User: The target is the FlxA-like protein from Bordetella avium.

Target sequence: MIIPPSGAHPYAGRLSGNKAEAQETGNEPTWQKVLRDLQRQLQMVMQQMERVRASSAAPEQKLQQLQALNNQAATIQAQIQKTLLAQAEQMRKAPA

Starting nanobody: EVQLVESGGGLVQAGGSLRLSCVASGITISTSSMAWYRQPPGNERDWVATIYGSNTLYADSVKGRFTVSRDNAKNTLYLQMNSLEPEDTATYYCWDYNSLIWGQGTLVTVSS

This is the structural model for those sequences.
């Protein structure tokens, strides 16, 4: 069972989009952008799992496809956690 | 020290093809999850494609035209871009989800 992306909100960036975008023109994108893209990717993988389950593929093909997608989802979830930790560390070091 | 160095950008005409490379050092690319992003002029950096293990994901705007792959012996990530259009003009960056670093970027200009 894949957990929905429930962690995005407690540590979602409240940074001004305009400030973050101005800083990113200097080649340093915000961690919030990477997090949103990871959550989008996880949703895409979950949607693809549903399409595989609904497909007419043979059961062994479905199992193989679902296993690969589940591994991918787990990897994305781990990257979300790692990115959240990096964002939290950046906030503790940020000057006032 | 982890480094990602993109190359292969340049000027290309619409309808053309280009292959970008991202050479990694300090990490083993075969076990990493990596992505390509692009930043069009005056816009935010947008996700393009990701490779996770044996699977890939693509943004809808590039699906069917772009292919991400890697060469583990050369520790290099590739982005094959086909059927290029002017809206593909951007600086392209590779991103490593494991080390959380960006490359320096390579500029692609699609003219027509």
């Amino acid at each position: 069972m894949i957990i929905p992306p429930s962690g995005a909100h407690p540590y979602a960036g409240r940074l001004s989009g305009n400030k973050a975008e101005a800083q990113e023109t200097g080649n340093e994108p915000t961690w919030q952008k990477v997090l949103r893209d990871l959550q989008r990717q996880l949703q895409m993988v979950m949607q693809q799992m549903e399409r595989v389950r609904a497909s007419s593929a043979a059961p062994e093909q479905k199992l193989q496809q679902l296993q690969a997608l589940n591994n991918q989802a787990a990897t994305i979830q781990a990257q979300i956690q790692k990115t959240l930790l990096a964002q939290a560390e950046q906030m503790r070091k940020a000057p006032a | 020290e982890v480094q990602l160095v993109e190359s292969g950008g340049g000027l290309v005409q619409a309808g053309g093809s280009l292959r970008l490379s991202c050479v990694a050092s300090g990490i083993t690319i075969s076990t990493s999850s990596m992505a390509w992003y692009r930043q069009p002029p005056g816009n935010e950096r947008d996700w393009v494609a990701t490779i996770y293990g044996s699977n890939t994901l693509y943004a809808d705007s590039v699906k069917g035209r772009f292919t991400v792959s890697r060469d583990n012996a050369k520790n290099t990530l590739y982005l094959q871009m086909n059927s290029l259009e002017p809206e593909d003009t951007a600086t392209y960056y590779c991103w490593d989800y494991n080390s959380l670093i960006w490359g320096q970027g390579t500029l692609v200009t699609v003219s027509s």

Advisor: Every structure and binding outcome here is computed rather than measured.

User: Numbering each chain sequentially, what does Y52D/L100E do to the nanobody?

Advisor: It comes out far behind in the prediction. Originally, Y52 in CDR2 hydrogen-bonds to target Q41 and rests on T75 and I76, while L100 in CDR3 lies against target A86. The variant has no reliable placement. Charges probably suit these packing positions poorly, though either mutation could be responsible.

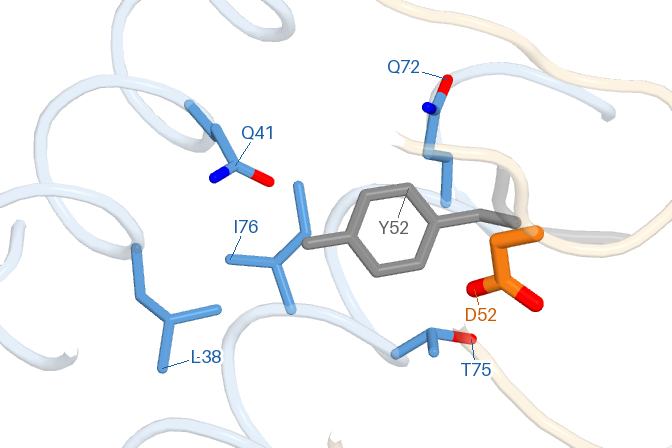
Y52D overlaid on the earlier pose near target Q41, T75 and I76, with the old side chain gray, the new one orange and target residues blue. In every panel, a dashed line is a polar contact in that particular model; only those that persist from model to model count as bonds in the text.

User: What about T50Y?

Advisor: The prediction puts it far behind the starting design, which remains the template. T50 in CDR2 hydrogen-bonds to target Q41, and with tyrosine no convincing complex emerges. The ring may be too large for the space threonine occupies.

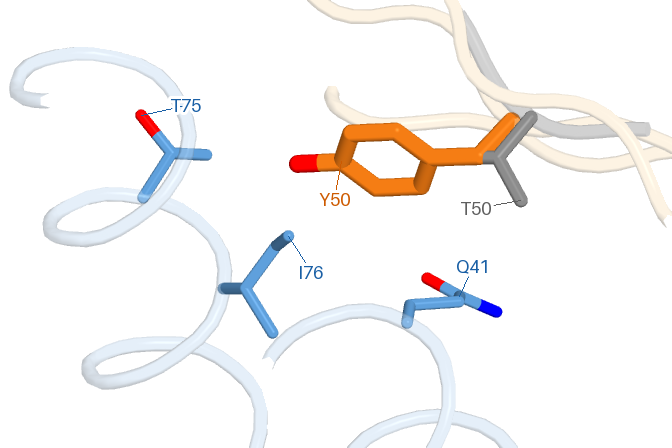
T50Y beside target Q41, T75 and I76.

User: And L57I?

Advisor: It comes out about level and is not kept. L57 in CDR2 contacts target Q41 and V45. Isoleucine holds on to Q41 in a shifted pose, so a similar aliphatic side chain seems adequate even without V45.

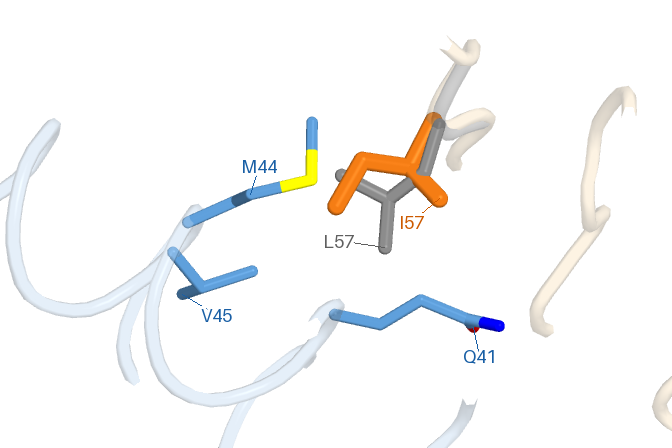
L57I near target Q41, M44 and V45, with the old binder overlaid on the new pose.

User: How does Y97R fare?

Advisor: It falls far behind in the prediction. Y97 in CDR3 lies against target V34, L38 and Q79 and hydrogen-bonds to Q41. The arginine variant cannot be placed with confidence, perhaps because its charge is unwelcome on this partly hydrophobic patch.

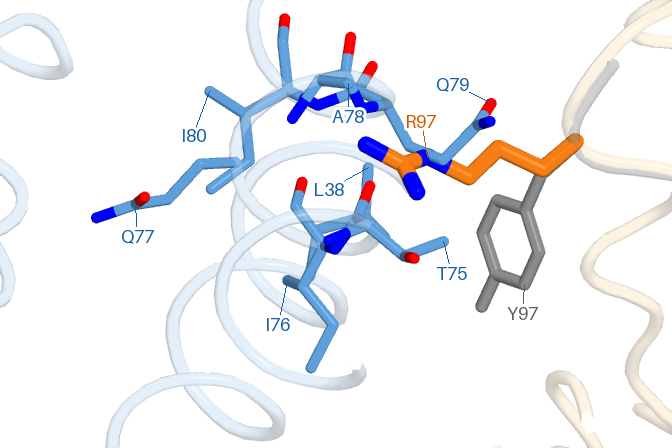
Y97R overlaid on the earlier pose near target L38, I76 and Q79.

User: What happens with W95F?

Advisor: This comes out ahead in the prediction and becomes the template. W95 in CDR3 contacts target V34, whereas the smaller phenylalanine meets both V34 and W31, possibly by letting the binder settle differently. As the pose shifts, binder S33 hydrogen-bonds to target Q41, and the binder's R45 backbone to target K33. Framework Y37 trades target D37 for V34, and framework W47 leaves target Q41.

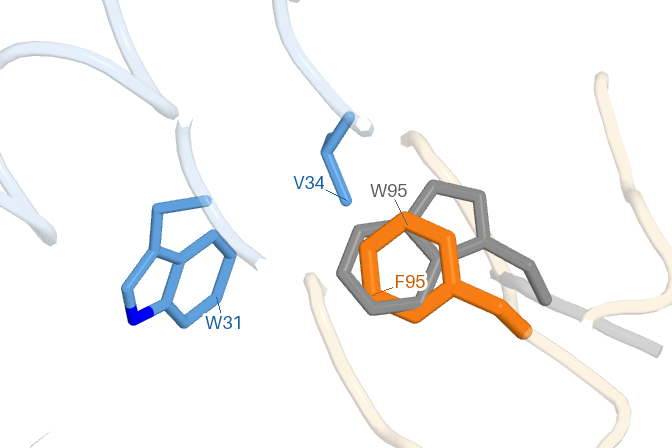
W95F beside target W31 and V34.

User: What does Y52F/F95Y do?

Advisor: It comes out behind, so Y52 and F95 stay. Binder position 52 goes from touching target Q41 and I76 to touching T75, I76 and Q79, while binder Y95 keeps target V34 but loses W31. The pose shifts, restoring framework Y37's hydrogen bond to target D37 but breaking binder S33's to Q41. Removing one hydroxyl and adding another leaves their effects entangled.

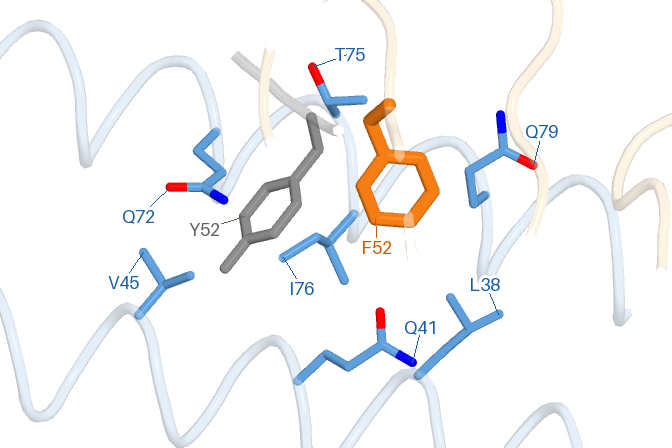
Y52F among target Q41, T75, I76 and Q79.

User: How about N55W/Y58D/Y97L?

Advisor: The prediction places it ahead, and all three mutations join the template. In CDR2, N55 only grazes target Q72, but tryptophan spreads across Q72, T75 and I76. Binder D58 brushes target M44, where Y58 had no lasting contact. Binder L97 keeps target Q79 while giving up tyrosine's contacts with V34, D37 and L38, and the pose shifts. The broad indole may outweigh those losses, but this round isolates no mutation.

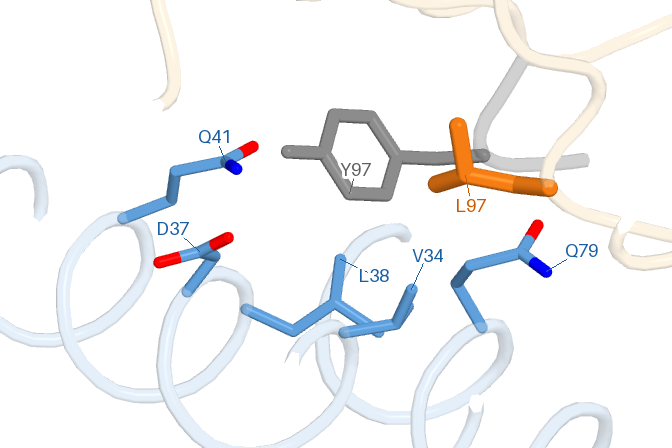
Y97L near target V34, D37, L38 and Q79.

User: And S33I/D58E/F95W?

Advisor: That lands far behind in the prediction. The binder adopts a different pose: S33 in CDR1 had skimmed target Q79, but I33 meets target L42 and Q43. Binder position 95 leaves target V34 for L35, I80 and L84, and binder E58 has no consistent partner. Since W95 was compatible with the original site, added bulk at 33 is a plausible cause.

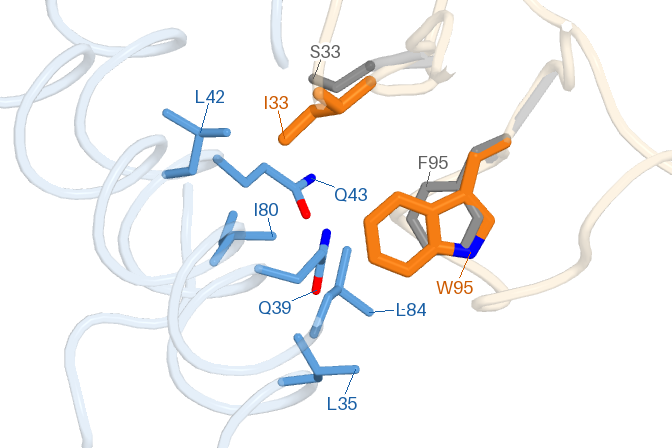
F95W/S33I near target L35, L42, Q43, I80 and L84, with the old binder overlaid on the new pose.

User: What comes of Y52S/L57F?

Advisor: It trails the template by a wide margin. Binder Y52 had hydrogen-bonded to target Q41 and covered T75 and I76, with binder L57 against Q41 and V45. Now no dependable pose is predicted. Serine may be too short, phenylalanine too wide, or both.

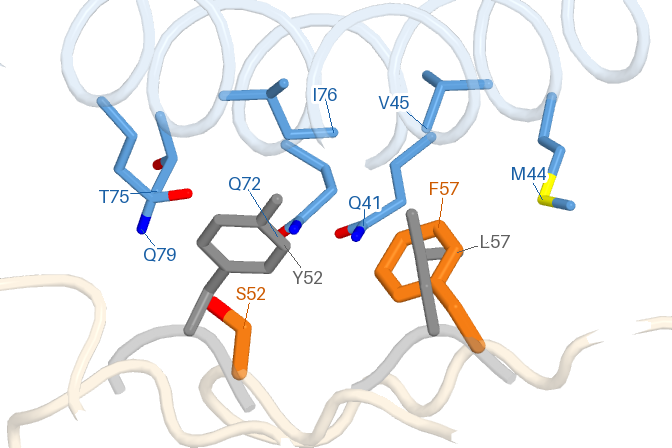
L57F/Y52S beside target Q41, V45, T75 and I76.

User: What about N98D?

Advisor: The prediction has it roughly level, so N98 stays. Either residue at this CDR3 position hydrogen-bonds to target Q79, and aspartate adds a salt bridge to K82. The cost of stripping water from the charges may cancel their attraction.

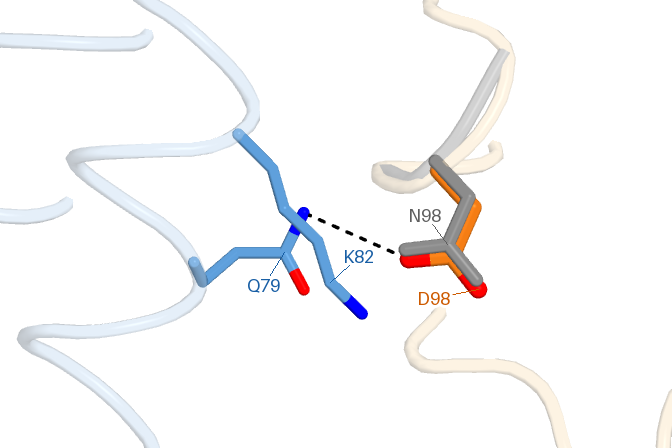
N98D near target Q79 and K82, with the old binder overlaid on the new pose.

User: How does Y52R do?

Advisor: It comes out far behind in the prediction, with no trustworthy placement. Arginine can donate hydrogen bonds, but its flexible, charged chain is probably a poor substitute for a ring lying on target T75 and I76 while bonding to Q41.

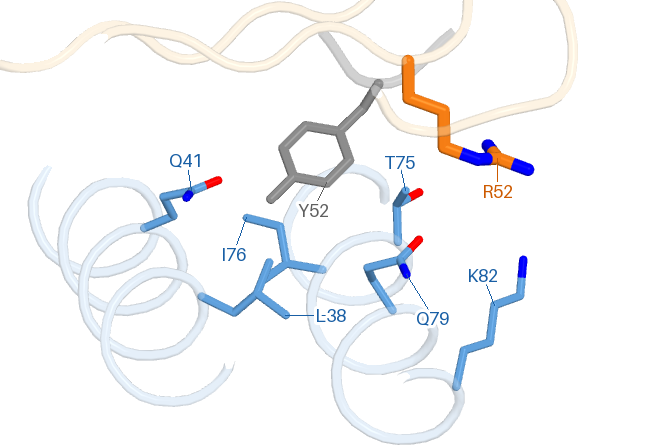
Y52R overlaid on the earlier pose near target Q41, T75 and I76.

User: And Y52Q?

Advisor: This too is far behind, and its position on the target is uncertain. Glutamine is neutral, so charge alone cannot explain the losses here. Hydrogen-bonding ability apparently does not replace tyrosine's reach toward target Q41 and its flat surface against T75 and I76.

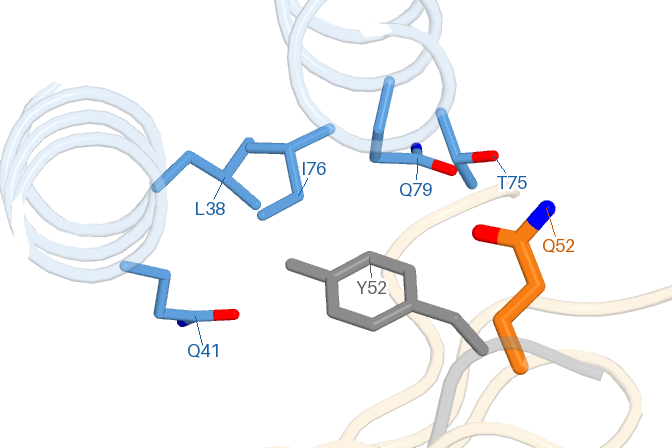
Y52Q overlaid on the earlier pose near target Q41, T75 and I76.

User: What does W55N/L97Y give?

Advisor: A design far behind the template in the prediction. Binder N55 retains only a glancing contact with target Q72. Binder Y97 regains target V34, L38 and a hydrogen bond to D37, yet the pose shifts and binder Y52 loses its bond to Q41. D58 is still present, which suggests the earlier gain depends on W55, L97 or both.

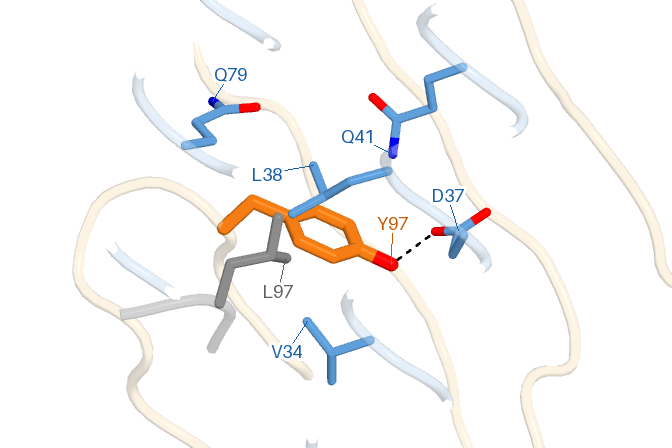
L97Y among target V34, D37, L38 and Q79.

User: How about S33F/N98Q/L100I?

Advisor: The prediction leaves it far behind. The binder sits differently, with F33 against target Q39, L42, Q43 and M46. Binder position 98 exchanges its hydrogen bond to target Q79 for a faint touch on Q39, and binder I100 meets target W31, Q32 and L35. Again a larger residue at 33 accompanies relocation, though other mutations come with it.

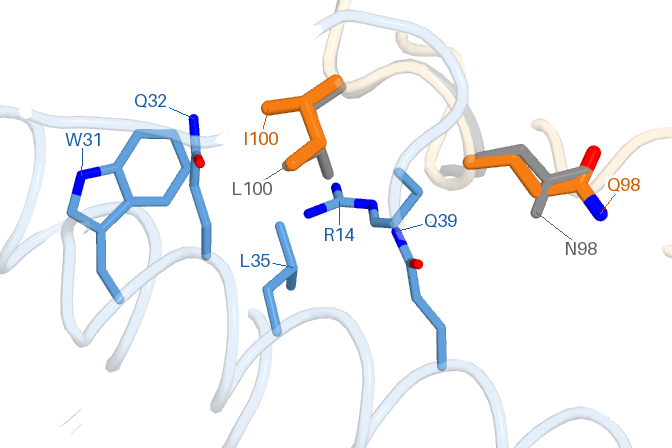
L100I/N98Q near target W31, Q32, L35 and Q39, with the old binder overlaid on the new pose.

User: What happens with S33R/L57W?

Advisor: It comes out far behind. In the template, S33 lightly touches target Q79 and L57 fits against target Q41 and V45. Enlarging both leaves no credible predicted pose, which could reflect crowding at either site.

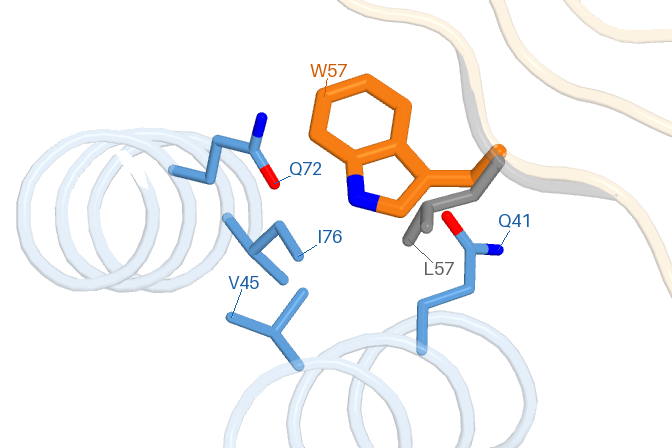
L57W overlaid on the earlier pose near target Q41, V45, Q72 and I76.

User: And L57F alone?

Advisor: It also drops far behind in the prediction, without a well-defined complex. The space by target Q41 and V45 seems to accept a branched aliphatic chain but not a rigid ring. This mutation could account for the Y52S/L57F result, so that round says little about serine.

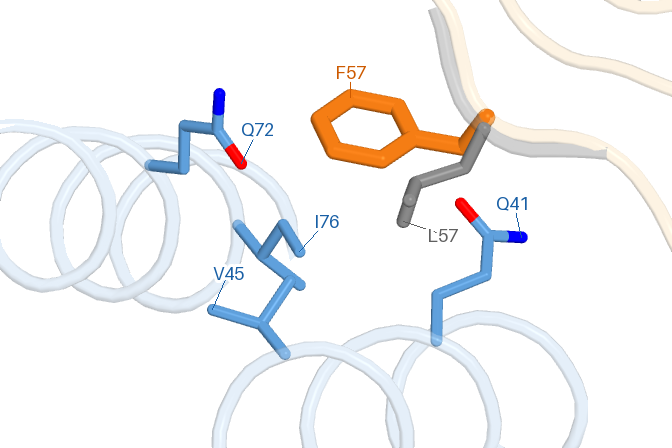
L57F overlaid on the earlier pose near target Q41, V45, Q72 and I76.

User: What about L57I/L100M?

Advisor: The pair comes out ahead in the prediction and is carried forward. In a shifted pose, binder I57 keeps target Q41 and swaps V45 for M44. Binder L100 had only skimmed target W31, T83 and A86, whereas flexible methionine settles against T30, W31 and V34. L57I was level earlier, which points toward methionine, but that was on another template, so the credit is uncertain.

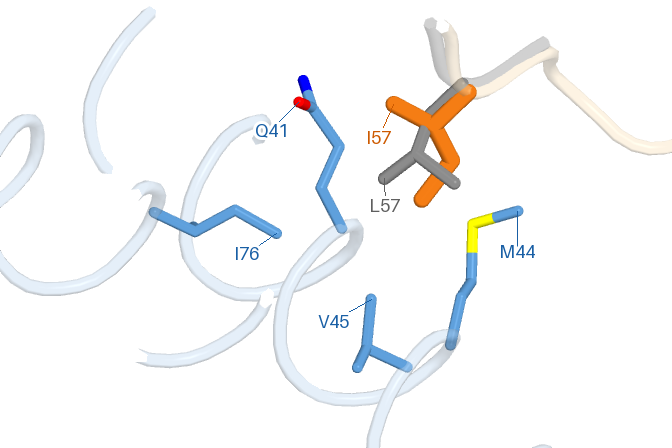
L57I beside target Q41, M44 and V45.

User: How does Y52I/I57L/D58G fare?

Advisor: It is far behind the new template in the prediction. The pose shifts, and binder I52 keeps target T75 but loses I76 and the hydrogen bond to Q41. Binder positions 57 and 58 keep their partners, making the missing tyrosine the likeliest cause. Framework E44 moves away from the like-charged target E28, but any relief appears insufficient.

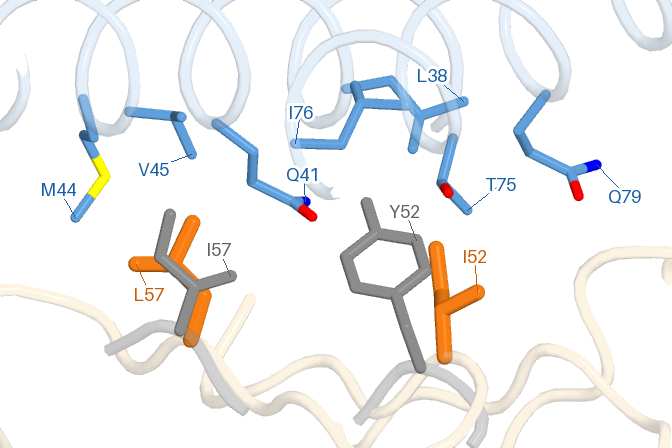
Y52I/I57L among target Q41, M44, T75 and I76.

User: And W55L?

Advisor: The prediction ranks it far behind, so W55 stays. Leucine reaches target Q72 and T75 but not I76, and binder L97 loses its backbone hydrogen bond to target Q79. New contacts from binder S33 to target Q79 and binder Y52 to target L38 do not compensate. This site appears to need tryptophan's breadth as well as its hydrophobicity.

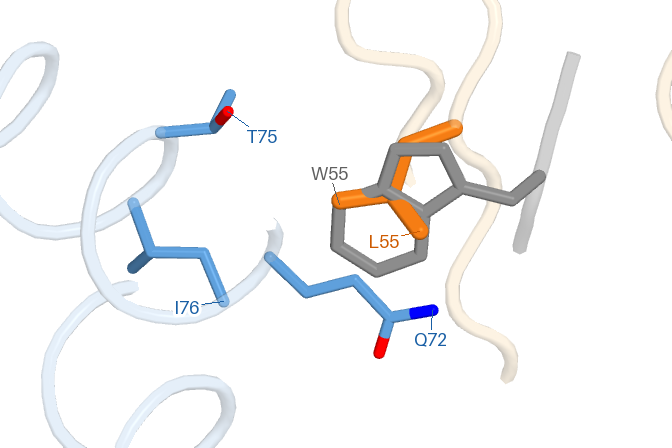
W55L beside target Q72, T75 and I76.

User: Which design is best overall?

Advisor: The one carrying N55W/L57I/Y58D/W95F/Y97L/L100M, which comes out far ahead of the start and has a confidently predicted interface.

Its sequence: EVQLVESGGGLVQAGGSLRLSCVASGITISTSSMAWYRQPPGNERDWVATIYGSWTIDADSVKGRFTVSRDNAKNTLYLQMNSLEPEDTATYYCFDLNSMIWGQGTLVTVSS

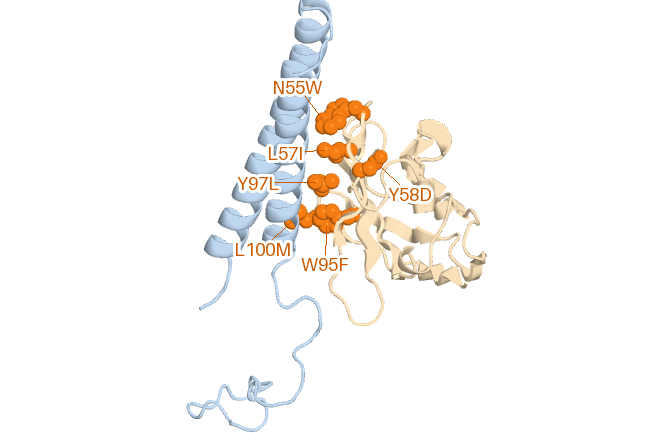
The whole final complex, with the target pale blue, the binder pale orange and side chains that differ from the start as orange spheres.

User: What does this target want from a binder?

Advisor: The predictions favor close packing on its helices around hydrogen bonds to target Q41. In CDR2, that means a small, polar T50 and an aromatic Y52 bonding to Q41, a broad W55 over target Q72, T75 and I76, and leucine or isoleucine at 57.

In CDR3, they favor F95 against target T30 and V34. L97 by target L38 and Q79 and M100 by target T30, W31 and V34 also fit, although both arrived with other mutations. The framework contributes too, with Y37 bonding to target D37, W47 covering target D37, Q41 and M44, and W102 bonding to target T30, but these positions were never varied.

The predictions argue against replacing Y52, shrinking W55, putting rings at binder positions 50 or 57, or placing arginine at 97, and more tentatively against bulk at 33. An added salt bridge to target K82 brings no clear gain in predicted binding.